Mutating a nanobody against an ArsR family regulator

The target is an ArsR family transcriptional regulator from Desulfobulbaceae.

Target sequence: MRIYDLVMKDIADILKGLSEEVRLRLLLLLHRHGELCVCELIGALGLPQSTISRHLAYLKHSGWVTGSRRGAWMHYRLAPNPEPLRREILSALAGEAKNRAEVQQDEVNLALYLQNKTNQERCR

Starting nanobody, numbered sequentially along the chain: EVQLVESGGGLVQPGGSLRLSCAASGRTSSLLSMGWFRQAPGKGRELVASINIGNGATYYPDSVEGRFTISRDNAKRMVYLQMNSLRAEDTAVYYCAARGYDPSGNLIIYWGQGTQVTVSS

This is the structural model for those sequences.
Amino acid sequence: MRIYDLVMKDIADILKGLSEEVRLRLLLLLHRHGELCVCELIGALGLPQSTISRHLAYLKHSGWVTGSRRGAWMHYRLAPNPEPLRREILSALAGEAKNRAEVQQDEVNLALYLQNKTNQERCR
Amino acid sequence: EVQLVESGGGLVQPGGSLRLSCAASGRTSSLLSMGWFRQAPGKGRELVASINIGNGATYYPDSVEGRFTISRDNAKRMVYLQMNSLRAEDTAVYYCAARGYDPSGNLIIYWGQGTQVTVSS
Repeated sequence: MRIYDLVMKDIADILKGLSEEVRLRLLLLLHRHGELCVCELIGALGLPQSTISRHLAYLKHSGWVTGSRRGAWMHYRLAPNPEPLRREILSALAGEAKNRAEVQQDEVNLALYLQNKTNQERCR
Repeated sequence: EVQLVESGGGLVQPGGSLRLSCAASGRTSSLLSMGWFRQAPGKGRELVASINIGNGATYYPDSVEGRFTISRDNAKRMVYLQMNSLRAEDTAVYYCAARGYDPSGNLIIYWGQGTQVTVSS
């Protein structure tokens, strides 16, 4: 059942949001882990905060993610109730990317970051 | 506060199977994801499975893909790790972990105490 009536410009804008390796990696982490803060995404990708924040802003403007402030820090998740096209693209991307070295390394790095966090550490 | 208690570890022969359980109690409504880590002697902890509590999405590293399956039972507040086709390399202490918000809104990780899995002839 179609819920949205997308014009071709909307479809192009959806795909443009994904035309960057960093943004694909950010989306895959959010898909698998739910909500992540900027510091966890920095820890996973090993990129400067300004780079991560710029790409998250792009993903937000293109409708892929939403942000929320929790205390001093921004947290991001996949946008709720996405158009069917977005769901199908993300599913295909997740299946294709699961064994890619960059994706596996991001998961290893996130796990290392998280295991070095104690109950006393905060997302900073 | 969230408490995690693992069970189901033990000694098993290569090729065998084990099912680990993790009981979560306390403020479990704030959890975002749960998962299993393992730590072999002389090595760091590594993630072996995770599940997104909201959408059910899972992740497995290549070393366990196709052999390990994470699942959950929300009614019992349980998370399970089914481990099949076990190898000597899977010998480790296995830890349940949960990621969520504490009452102050900080994102933190809760850890269980671990359960030993030994794969040996």

All structures and effects described here are computed predictions rather than measurements, and real binding may differ.

Following R99N/Y101K in the binder's CDR3 loop, predicted binding is reduced. In the starting design, R99 forms a salt bridge with the target's E40, hydrogen bonds to the backbone of H33 and E35, and rests against L114. The binder's Y101 hydrogen bonds to target E35 and R70 and lies against both, as well as H75. The double mutant cannot be placed reliably, and neither mutation can be blamed alone. The starting design remains the baseline.

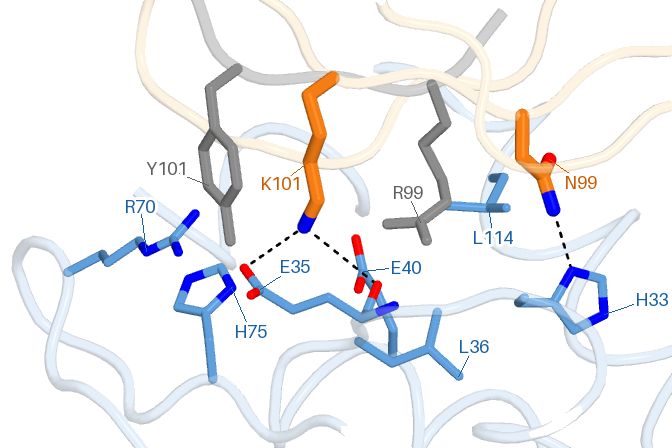
R99N/Y101K near target E35, E40 and R70, with old side chains in gray, new ones in orange and target residues in blue. Dashes in these pictures mark polar contacts in a single prediction; the text goes by what most predictions agree on, which may be fewer bonds.

The next design is N106L, also in CDR3, and predicted affinity improves greatly. The asparagine only grazes the target's R122, whereas leucine settles against R124. Arginine has a hydrocarbon stem beneath its charged tip, so it can be a good partner for a nonpolar side chain. That packing seems to outweigh a loss nearby, where the binder's Y101 stops packing against target E35 and H75. N106L joins the baseline.

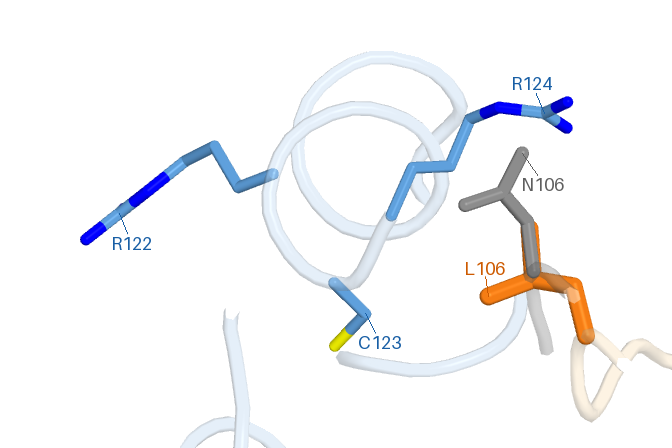
N106L beside the target's R122, C123 and R124.

Owing to L106Y/I109Y in CDR3, the modelled complex weakens sharply. Before the change, binder L106 leans on target R124, while binder I109 just brushes target L114 and Q120. With tyrosines at both positions, no dependable binding arrangement emerges. The rings may be too bulky at one site or both, and the baseline keeps its aliphatic residues.

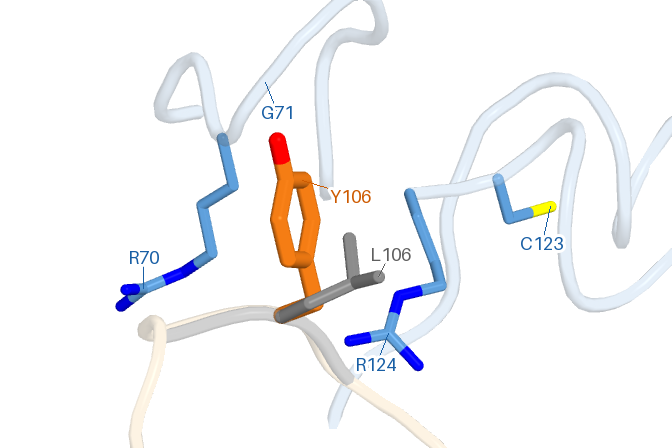
L106Y with the target's R70, G71, C123 and R124.

Following I109L alone, predicted binding is strongly enhanced. Where isoleucine skims the target's L114 and Q120, leucine makes solid contact with L114, on a helix. The two side chains have the same size and similar hydrophobicity, so shape is the likely explanation: leucine branches farther from the backbone, which may bring its methyl groups within better reach of the target. I109L is carried forward with N106L.

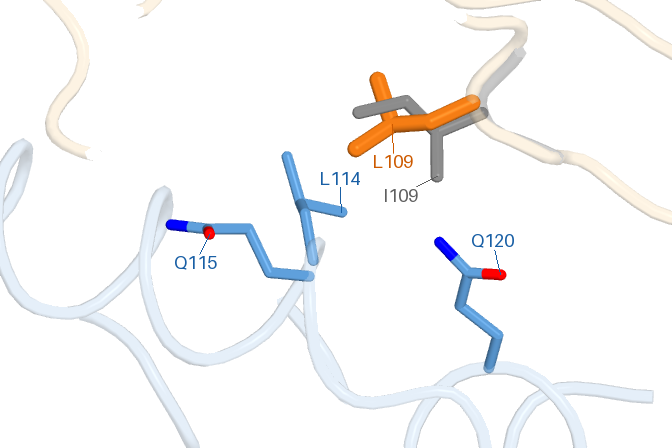
I109L next to the target's L114, Q115 and Q120.

In CDR1 comes L32N, and predicted affinity is much worse. The binder's L32 sits against E35 in a target loop, and the asparagine variant has no well-defined position on the target. A polar residue might look like a natural neighbor for glutamate, but leucine probably fits against the nonpolar part of E35 in a way that asparagine cannot. The baseline keeps L32.

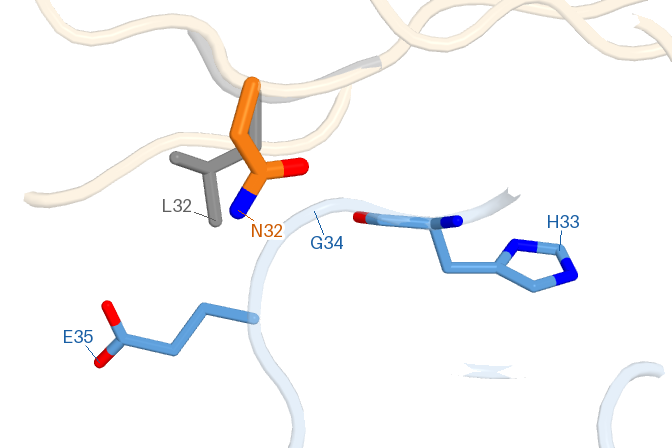
L32N overlaid on the earlier design's pose, with target H33, G34 and E35.

With N55Y in CDR2, the complex is expected to weaken greatly. The binder's N55 hydrogen bonds to both the backbone and the side chain of target H31, a job well suited to a compact amide. The tyrosine variant gives no trustworthy structure to inspect, but its long ring is unlikely to reproduce that close geometry. The mutation is dropped.

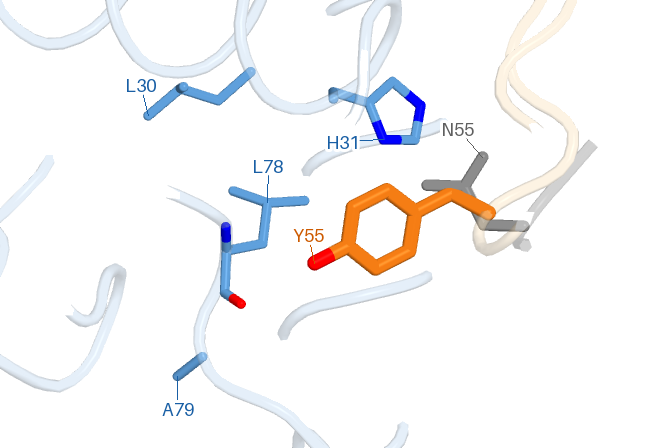
N55Y overlaid on the earlier design's pose, with target L30, H31, L78 and A79.

Following T58Y/Y101K, in CDR2 and CDR3 respectively, predicted binding is enhanced. Binder position 58 has only glancing contact with target R32, before and after. At binder position 101, tyrosine's hydrogen bonds and packing with target E35 and R70 give way to a lysine salt bridge with E35. Other CDR3 residues gain contacts too: D102 forms a salt bridge with target R124, L106 reaches target R70, and L107 meets target L36. This suggests a better seated loop, although neither mutation is tested alone. Both enter the baseline.

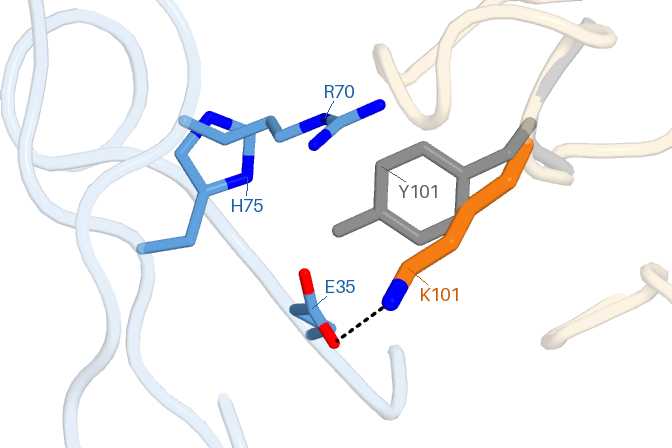
Y101K among the target's E35, R70 and H75.

Next is A57D in CDR2, and predicted affinity worsens. Alanine nestles against the target's helical H31 and R32. Aspartate keeps the H31 contact and forms a salt bridge with R32, and CDR3 gains contacts, including a salt bridge from binder D102 to target R122. However, binder S33 loses its packing against target H33, and binder Y60 and D62 lose their backbone hydrogen bonds to target Q104. The new charge pairs may come at the cost of the wider fit. A57 stays.

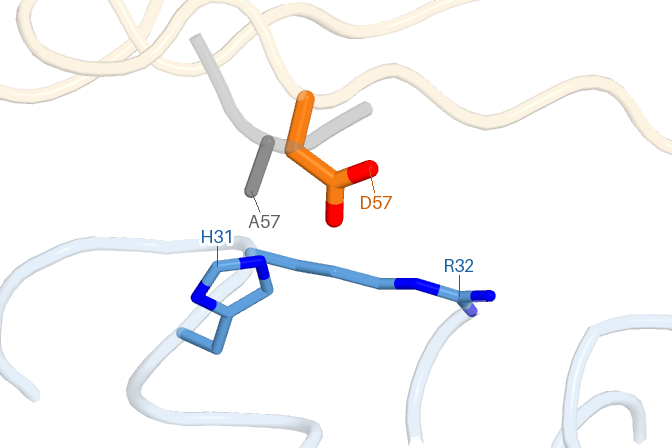
A57D beside the target's H31 and R32.

Owing to L107I in CDR3, the modelled complex weakens. Leucine touches the target's E35, L36 and H75, while isoleucine retains only E35. The salt bridge from binder D102 to target R124 also disappears, as does the contact of binder L106 with target R70. Branching next to the backbone plausibly shortens the side chain's reach and shifts the loop. The baseline is unchanged.

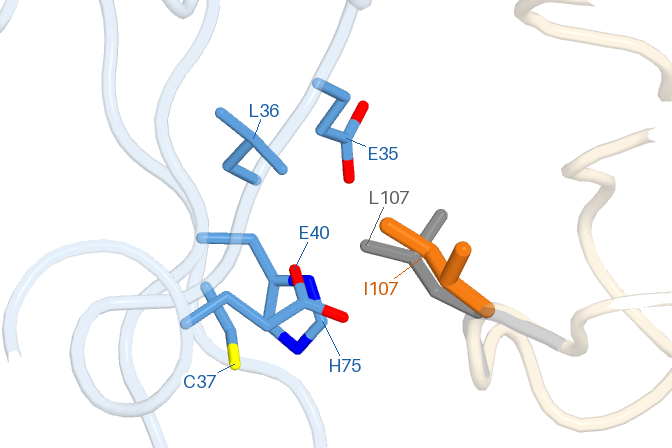
L107I with the target's E35, L36, C37, E40 and H75.

Following R99V in CDR3, predicted binding is greatly reduced. In the baseline, this arginine pairs with target E40, hydrogen bonds to the backbone of E35 and lies along L114. Valine has neither the charge nor the length to do the same, and the variant finds no convincing placement. In hindsight, losing R99 probably also hurts R99N/Y101K, especially as K101 is now part of the baseline. R99 is retained.

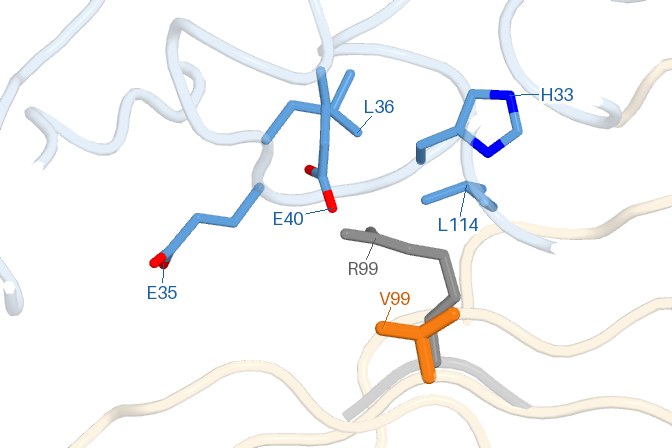
R99V overlaid on the earlier design's pose, with target E35, E40 and L114.

Another CDR3 design is S104A, and predicted affinity is about the same. Serine makes only marginal contact with target R70, and alanine has no consistent partner on the target. The hydroxyl therefore seems to contribute little. With no clear gain, the baseline keeps serine.

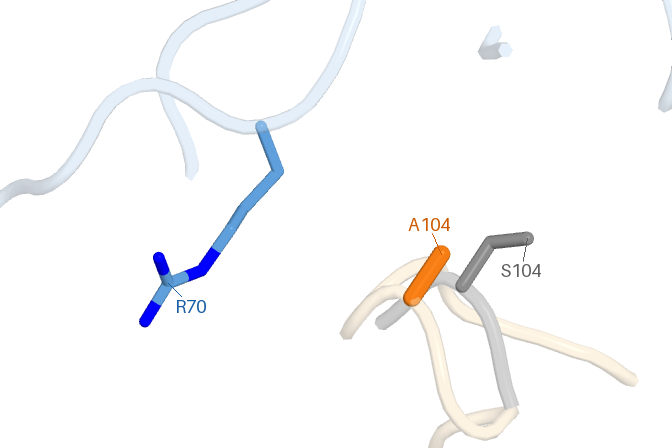
S104A near the target's R70.

As a result of L32H in CDR1, the modelled complex weakens substantially. Like leucine, histidine sits against target E35, and it even adds a hydrogen bond to that residue's backbone, so the contacts do not explain the loss. Together with L32N, the result suggests that a polar group here costs more than it returns, perhaps because it must shed water. L32 remains.

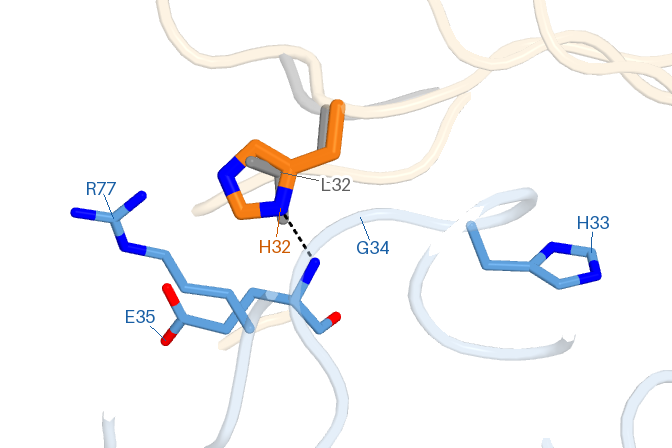
L32H with the target's H33, G34, E35 and R77.

Following A57Y in CDR2, predicted binding falls steeply. Alanine's methyl group fits against target H31 and R32, but with tyrosine the binder's placement becomes uncertain. Since aspartate also does worse here, a reasonable inference is that this spot beside the target helix favors a very small side chain. The baseline keeps alanine.

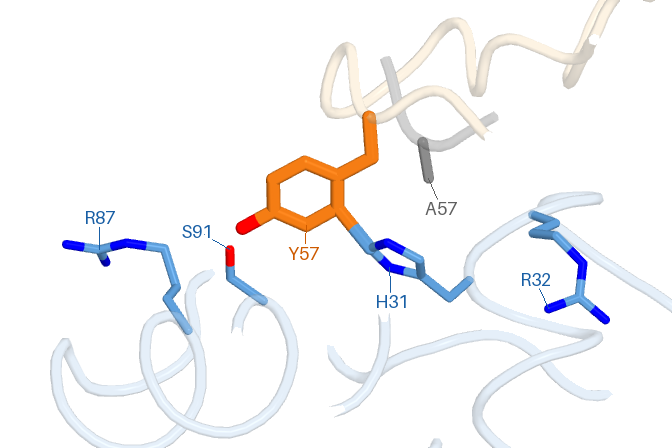
A57Y with the target's H31, R32, R87 and S91.

The design L32Y/L106T changes CDR1 and CDR3 together, and predicted affinity is far worse. It removes the leucine that rests on target E35 and the one that spans target R70 and R124, and no reliable complex results. Tyrosine may be too large for the first site, or threonine too short and polar for the second, but the effects cannot be separated. Neither is kept.

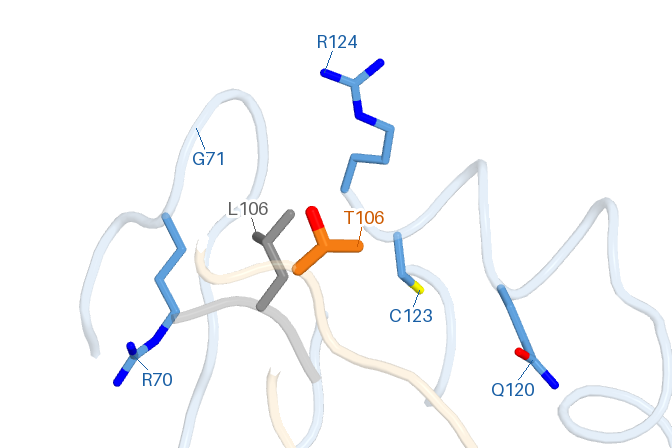
L106T with the target's R70, G71, Q120, C123 and R124.

Owing to L32V/G105S, again in CDR1 and CDR3, the complex is predicted to weaken severely. In the baseline, binder L32 contacts target E35 and binder G105 lies at the edge of target R70. The variant is too uncertain to assign new contacts. Valine is nonpolar but may not reach far enough, while serine could restrict a backbone shape that glycine allows. Either or both could be responsible, and the baseline stands.

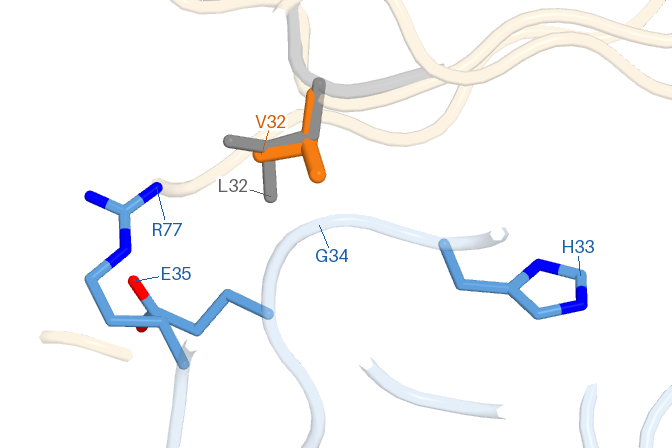
L32V overlaid on the earlier design's pose, with target H33, G34, E35 and R77.

Following L107P in CDR3, predicted binding is reduced. Proline keeps leucine's contact with target H75 but trades E35 and L36 for C123. The binder's I108 and L109 pick up contacts with target N119, while binder F37 loses target Q115 and binder D102 loses its salt bridge with target R124. As with isoleucine, the L36 contact and the R124 salt bridge vanish together, suggesting that leucine helps position the loop. L107 stays.

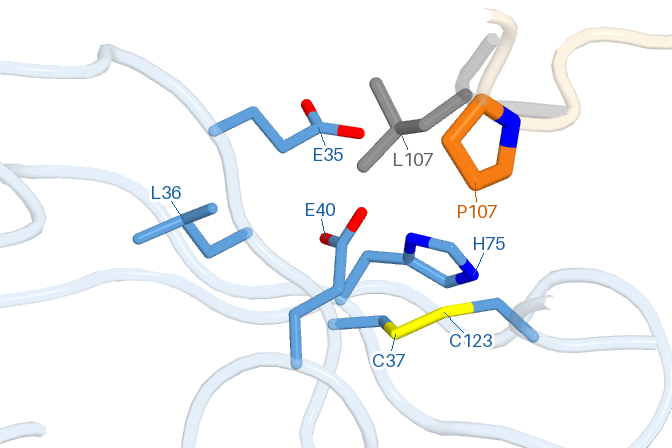
L107P with the target's E35, L36, H75 and C123.

The best design overall carries T58Y/Y101K/N106L/I109L. It is predicted to bind far better than the starting nanobody, and its interface is modelled with confidence.

Final sequence: EVQLVESGGGLVQPGGSLRLSCAASGRTSSLLSMGWFRQAPGKGRELVASINIGNGAYYYPDSVEGRFTISRDNAKRMVYLQMNSLRAEDTAVYYCAARGKDPSGLLILYWGQGTQVTVSS

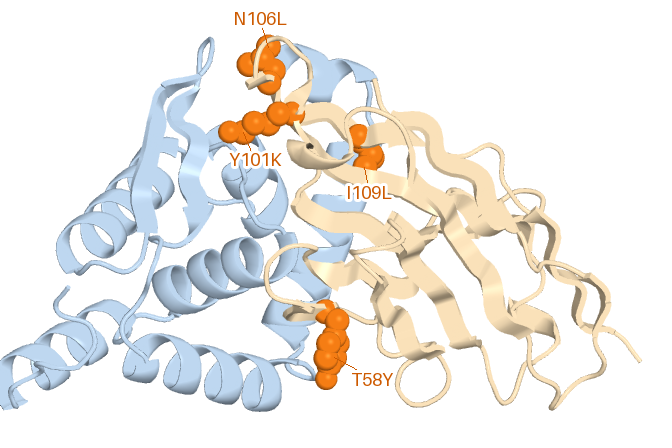
The whole final complex, with the target in pale blue, the binder in pale orange and side chains that differ from the start as orange spheres.

The predictions favor a binder that surrounds the target's E35 loop with positive charge and well-shaped nonpolar side chains. On the binder, that means arginine at 99 to reach target E40 and the E35 backbone, and leucines at 32 and 107 against E35. Lysine at 101 pairs with E35 too, though its benefit is seen only alongside T58Y. The largest predicted gains come from leucine at 106, against target R124, and leucine at 109, against target L114.

At the target's H31 and R32, the predictions favor compact binder residues: a hydrogen-bonding asparagine at 55 and alanine at 57. The binder's Y59, Y60 and D62 hold target Q104, its E65 pairs with target K98, and its F37, R45, L47 and W111 cover the target's A111 and Q115, although none of these is tested by mutation. Binder position 104 accepts either serine or alanine.

The changes to avoid, by these predictions, are removing the binder's R99, putting polar residues at 32, adding bulk at 55 or 57, and replacing L107 with isoleucine or proline. An extra salt bridge or hydrogen bond is no guarantee of better predicted binding, and against this target it seems to help only when the side chain also fits.